The site on TusA, a small sulfur carrier protein from Rickettsiella, poses a problem of mixed chemistry. Its strands and neighboring loops set greasy side chains right beside acids, bases and other polar groups, so a binder has to cover the former without stranding the latter. Here a nanobody was edited against that surface, with each trial built on the best design so far. Every structure and outcome below was computed, and none was measured at the bench.

The TusA sequence: MNNRSVYNIHEDCELSGNTAKNSSTKNIYRLDARRLLCPLPVIRVQERVKQLNAGDILEVVCTDKGSLSDISAWCRVHGHHLVSSHSQQREIFMTVQVGSA

The starting nanobody: QVQLVESGGGLVRTGGSLRLSCAASGSGVSGQPRKWYRQAPGLQREWIATIINNGFTLYASSVEGRFTGSRENEETVYLYLNNLEPEDTAVYYCEVFSWSDQRNYWGQGTQVTVSS

In silico complex, binder last:
Amino acid sequence: MNNRSVYNIHEDCELSGNTAKNSSTKNIYRLDARRLLCPLPVIRVQERVKQLNAGDILEVVCTDKGSLSDISAWCRVHGHHLVSSHSQQREIFMTVQVGSA
Amino acid sequence: QVQLVESGGGLVRTGGSLRLSCAASGSGVSGQPRKWYRQAPGLQREWIATIINNGFTLYASSVEGRFTGSRENEETVYLYLNNLEPEDTAVYYCEVFSWSDQRNYWGQGTQVTVSS
Repeated sequence: MNNRSVYNIHEDCELSGNTAKNSSTKNIYRLDARRLLCPLPVIRVQERVKQLNAGDILEVVCTDKGSLSDISAWCRVHGHHLVSSHSQQREIFMTVQVGSA
Repeated sequence: QVQLVESGGGLVRTGGSLRLSCAASGSGVSGQPRKWYRQAPGLQREWIATIINNGFTLYASSVEGRFTGSRENEETVYLYLNNLEPEDTAVYYCEVFSWSDQRNYWGQGTQVTVSS
């Protein structure tokens, strides 16, 4: 099966959710969840993802160590894909691709 | 201090190939996704690819199948340009977002010229 990805960048560096109106366009968004404690980071991710379309990318940064586990589990339950995660200097970076509902 | 340097551009015939590189260093940019843009004379800057920390790459429809992104390490990514056409002629820019500075950085660009 051919898993090609076609994306257009929405030049959007918002800390709160904005949804692209063009349903044929896939976009990359950012969510800053640093300094939030469990369960706030996963709640913020959930709230933002409700505003996104399948295929969109959400780049997340957080500092609470439990958030990687929470967000990873939430993605699995709701059919989203945690594409990448890594940590640097007490910050945890995640890339989530929004799945089909 | 964030520094970002693109390189690898040049003159190539239609159907040819080039490898562009992007090295970024400085506060808050190590391991961050790297975005490639291009700008042809008189046109707006066009996003063409995003290379994620683990090398997974997202492509614009205009280049998918012809361009391939890869990540060498936390600082350096490559963009392989294959089957080049004259309309691919542009200055190619690499961009990185710094969470520390909450801003994007990009370099001076590298010129790609495709002749018939």

Residues are numbered sequentially along each chain, not by an antibody scheme. All edits are to the nanobody.

Trial 1 combined S30->Y in CDR1, G55->D and L58->T in CDR2, and N104->D in CDR3. S30 had grazed the target's Q88, G55 had no steady partner, L58 lay against the target's I57, and N104 brushed its R30. The modelled interface improved greatly, and this became the best design so far. In a different pose, Y30 rested on the target's Q88 and made a backbone hydrogen bond to H86, while T58 packed against and hydrogen-bonded to its T25. D55 and D104 added no apparent contact. The new polar contacts may explain the gain, but no edit can be credited alone.

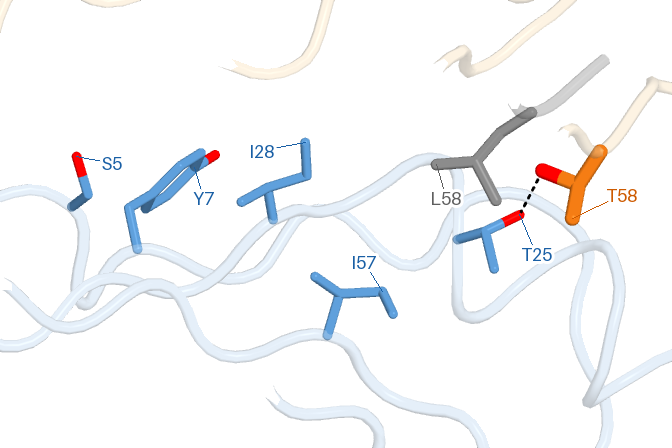
L58->T near the target's T25, I28 and I57, with the old side chain gray, the new one orange and target residues blue. Here and below, any dashes link polar atoms that lie close in one sampled model; a bond that most other predictions lack is treated as absent in the text.

Trial 2 tested F56->N in CDR2, where the phenyl ring had spanned the target's T25, I57, V83 and Q97. The variant was expected to be a much weaker binder. N56 kept only V83, the pose shifted, and the nanobody's T50 and T58 lost their hold on T25. A small amide probably cannot cover this largely nonpolar patch.

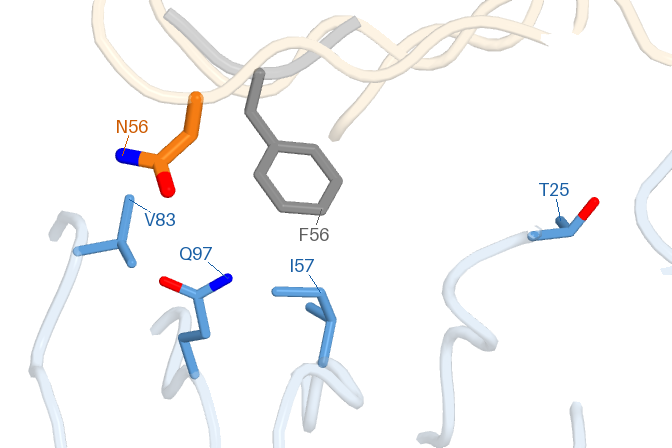
F56->N with the target's T25, I57, V83 and Q97.

Trial 3 made Y30->N, Q32->F, F56->I and D104->S. Y30 had engaged the target's H86 and Q88, and F56 its patch around I57 and V83. Q32 in CDR1 only skimmed the target's E59, H86 and F93, as D104 did R30. The modelled interface deteriorated sharply, leaving no reliable pose. Isoleucine is greasy but may lack the ring's reach, though any of the edits could be responsible.

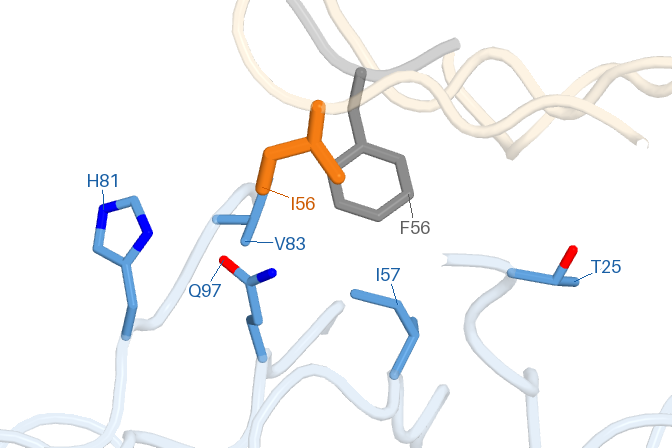
F56->I among the target's T25, I57, V83 and Q97.

In trial 4, Y30->I, F56->P and D104->S revisited those positions, while F97->V replaced a CDR3 ring lying on the target's R30. Together they were predicted to weaken binding greatly, and the nanobody could not be placed with confidence. Removing so much aromatic surface is a plausible cause.

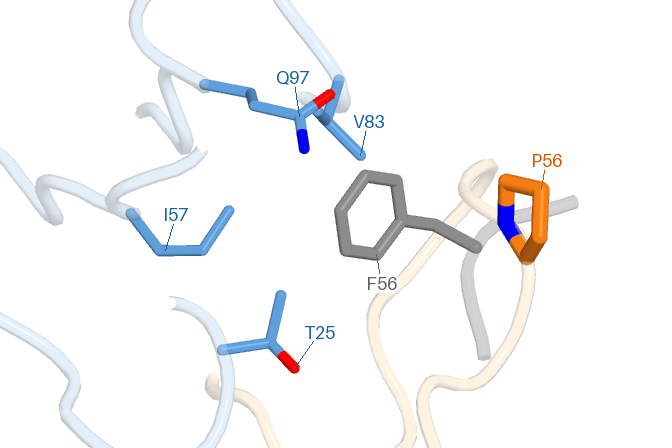
F56->P laid onto the earlier pose, beside the target's T25, I57, V83 and Q97.

Trial 5 joined Y30->E, F56->A and D104->F to K35->G. The CDR1 lysine had packed on the target's I28 and hydrogen-bonded to the backbone of K26. The modelled interface deteriorated badly, with no trustworthy arrangement of the chains. Glycine and alanine presumably left gaps where long side chains had reached the target.

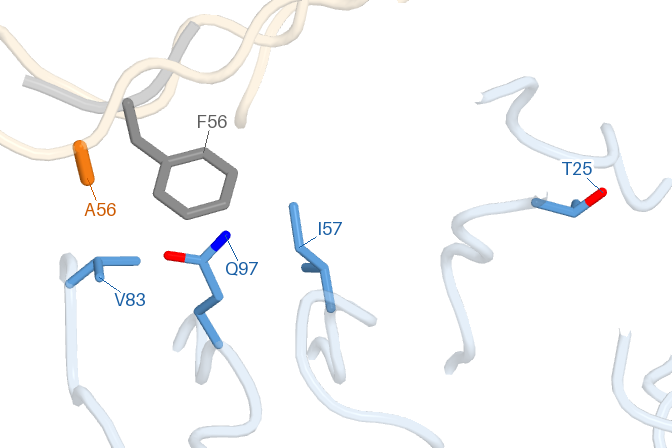
F56->A facing the target's T25, I57, V83 and Q97.

Trial 6 brought Y30->A, P33->F, Q102->N and D104->E. P33 in CDR1 had nestled against the target's I28 and E59, and Q102 in CDR3 had hydrogen-bonded to its D32. A far weaker binder was expected, and its pose was uncertain. Phenylalanine may crowd the proline's space and asparagine may fall short of D32, but these effects cannot be separated.

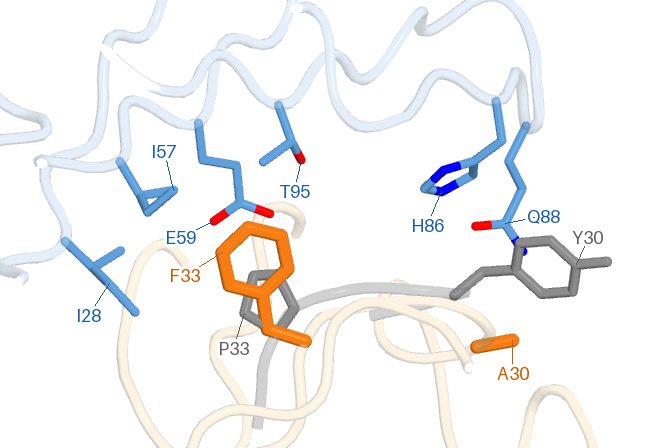
P33->F and Y30->A near the target's I28, E59, H86 and Q88.

Trial 7 comprised Y30->F, F56->V, Y59->R and F97->G. It altered the rings on the target's Q88, V83 and R30, along with Y59, a CDR2 residue just reaching the target's N22. Predicted binding weakened greatly, and no dependable pose emerged. Lost packing at positions 56 and 97 could account for it.

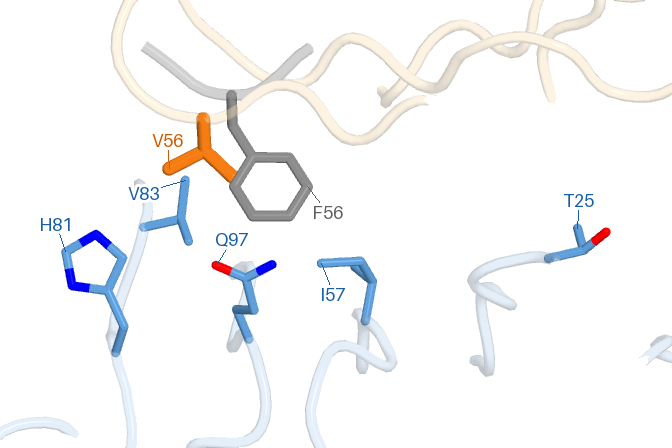
F56->V alongside the target's T25, I57, V83 and Q97.

Trial 8 grouped G31->V and N53->D with F56->Y and F97->L. G31 in CDR1 had sat lightly by the target's H86, and N53 in CDR2 had hydrogen-bonded to the backbone of V83. The modelled interface deteriorated steeply, without a convincing pose. Aspartate lacks asparagine's side-chain hydrogen bond donor, which may matter here. With so many changes, the result says little about tyrosine at 56.

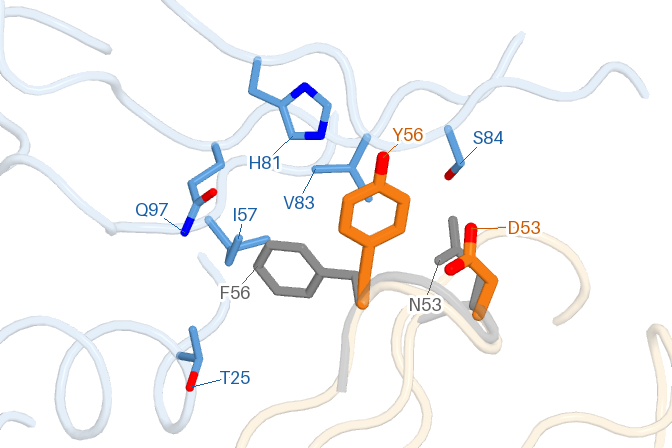
F56->Y and N53->D laid onto the earlier pose, near the target's I57, V83, S84 and Q97.

Trial 9 changed only the proline resting on the target's I28 and E59, with P33->E. This was predicted to weaken binding severely, and the complex had no well-defined pose. An acid beside E59 would probably be repelled, and losing proline's compact, rigid ring may also have unsettled CDR1.

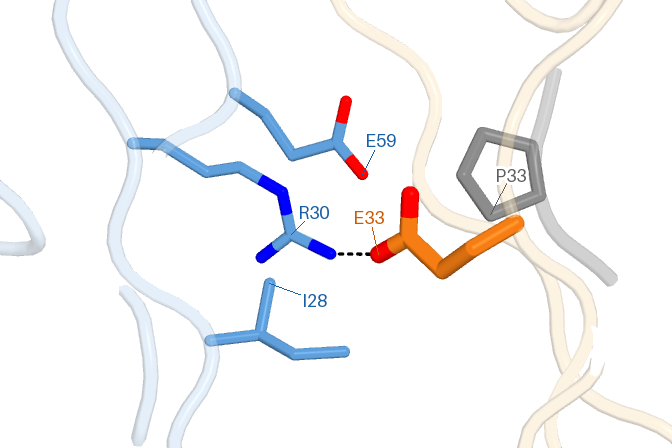
P33->E with the target's I28, R30 and E59.

Trial 10 used Q102->E to put a charge on the residue hydrogen-bonded to the target's D32. Predicted binding was about the same, and the edit was not kept. E102 formed a salt bridge with the target's R34 but also sat near the negative D32, so attraction and repulsion may have cancelled.

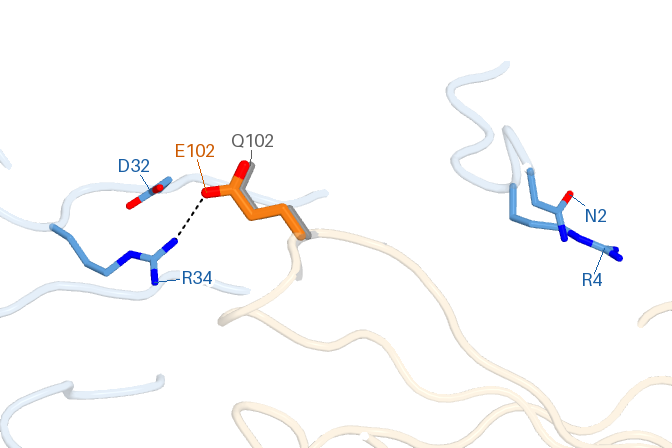
Q102->E near the target's D32 and R34.

Trial 11 put I52->V together with Y30->F, F97->L and D104->N. I52 in CDR2 had leaned on the target's I57 and T95, while Y30 met Q88 and F97 covered R30. The design was expected to be a much weaker binder and yielded no credible pose. Each edit is modest, but small losses of packing may have added up.

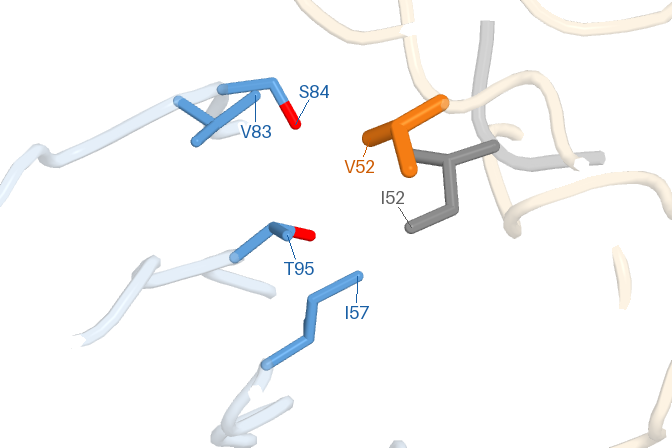
I52->V beside the target's I57, V83 and T95.

Trial 12 tried Q32->G, removing a side chain that only skimmed the target's E59, H86 and F93. The modelled interface improved, making this the best design so far. G32 itself merely brushed H86, but its neighbors rearranged. Y30 gave up its packing on the target's Q88 and its backbone bond to H86, instead hydrogen-bonding to E59 and resting on F93. The nanobody's V29 gained a backbone hydrogen bond to Q88. Glycine probably gave the loop room and flexibility to seat the tyrosine.

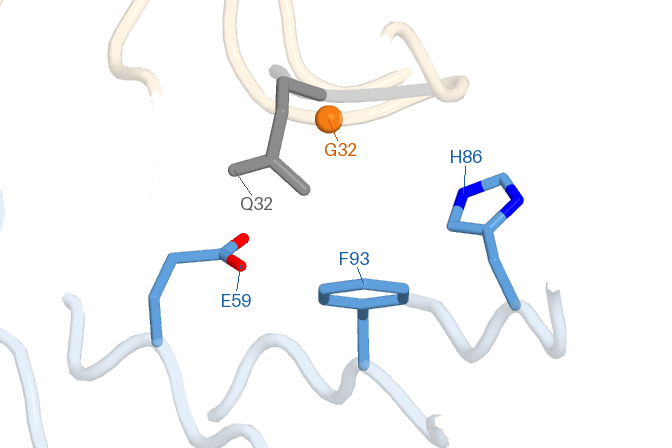
Q32->G by the target's E59, H86 and F93.

Trial 13 placed a large ring where aspartate had grazed the target's R30, with D104->W. The edit was predicted to weaken binding. W104 did pack on R30, and the nanobody's Y30 gained packing on the target's E59, but the pose shifted. These added contacts do not explain the decline.

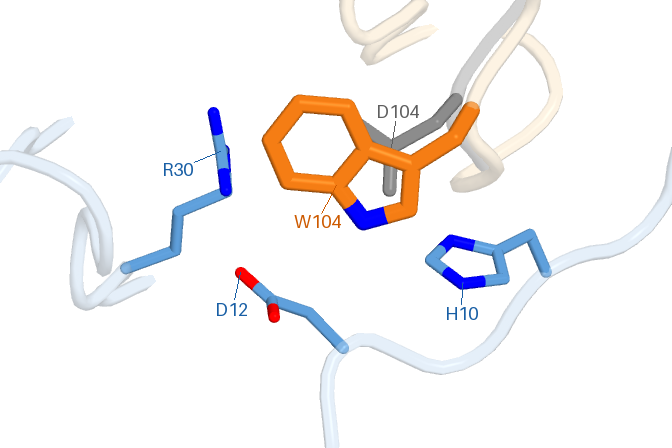
D104->W near the target's H10, D12 and R30, with the old binder laid onto the new pose.

Trial 14 made Y30->V, replacing the tyrosine that now bonded to the target's E59 and lay on H86 and F93. The modelled interface deteriorated. V30 scarcely reached H86, and the backbone hydrogen bonds from the nanobody's V29 to Q88 and G31 to H86 disappeared. The tyrosine seems to hold this stretch of CDR1 against the target.

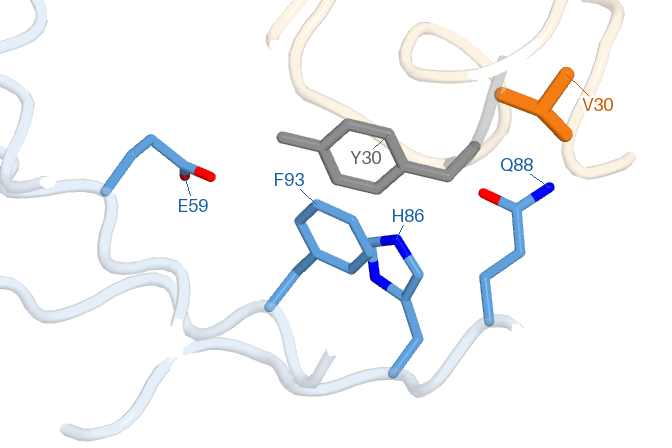
Y30->V with the target's E59, H86, Q88 and F93.

Trial 15 applied G28->M, Y30->I, T50->K and Y59->A. Besides that same tyrosine, it replaced T50 in CDR2, which hydrogen-bonded to the backbone of the target's T25. G28 in CDR1 had only brushed the target's Q88, and Y59 had no steady contact. The result was expected to be a far weaker binder, with an unresolved pose. Losing Y30 probably contributed, and lysine may be too long for threonine's place.

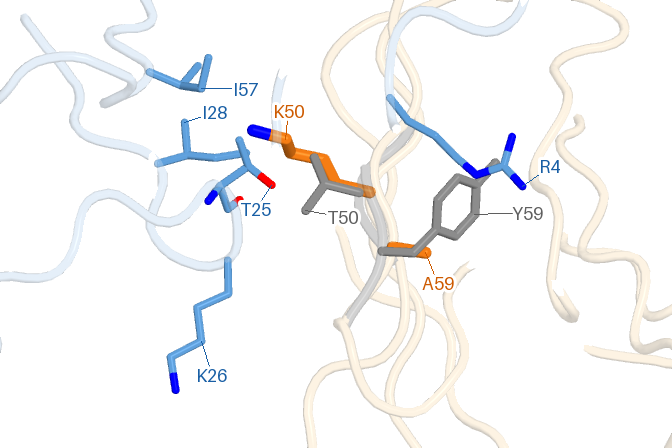
T50->K and Y59->A laid onto the earlier pose, near the target's T25, K26 and I28.

Trial 16 tested F56->E on the ring covering the target's T25, I57, V83 and Q97. Predicted binding weakened greatly. E56 made only glancing contact with V83 and Q97, the pose moved, and the nanobody's V29, K35 and T50 lost hydrogen bonds. As with asparagine, a polar side chain apparently could not fill in for the ring.

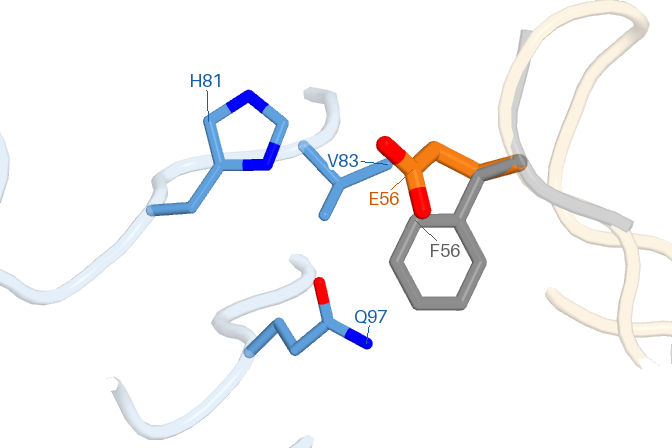
F56->E near the target's H81, V83 and Q97, with the old binder laid onto the new pose.

The best design overall came from trial 12 and carried S30->Y, Q32->G, G55->D, L58->T and N104->D. It had a confidently modelled interface and was expected to be a much stronger binder than the start.

Its sequence: QVQLVESGGGLVRTGGSLRLSCAASGSGVYGGPRKWYRQAPGLQREWIATIINNDFTTYASSVEGRFTGSRENEETVYLYLNNLEPEDTAVYYCEVFSWSDQRDYWGQGTQVTVSS

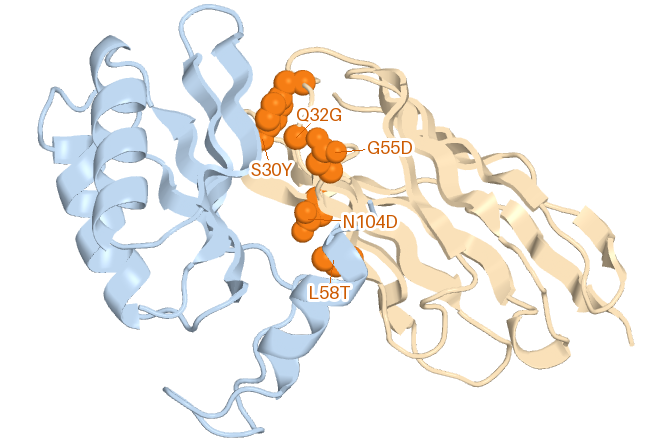
The whole final complex, with the target pale blue, the nanobody pale orange and side chains that differ from the start as orange spheres.

For this target, the predictions favor aromatic rings flanked by well-placed hydrogen bonds. The clearest preferences are for the nanobody's F56 over the target's I57 and V83, Y30 reaching E59 while lying on H86 and F93, and compact P33 against I28 and E59. Glycine at 32 appears to let CDR1 settle.

The model also supports keeping contacts never tested in isolation. The nanobody's K35, T50 and T58 hydrogen-bond to the target's loop at T25 and K26, while I52 and N53 meet V83. In CDR3, F97 covers the target's R30, and the unedited W99 spreads from R30 to V61 and F93.

The predictions argue against asparagine or glutamate at 56, an acid at 33, a small side chain at 30, tryptophan at 104, and replacing several contact residues at once. They also suggest that a new salt bridge offers little when it brings a like charge just as close.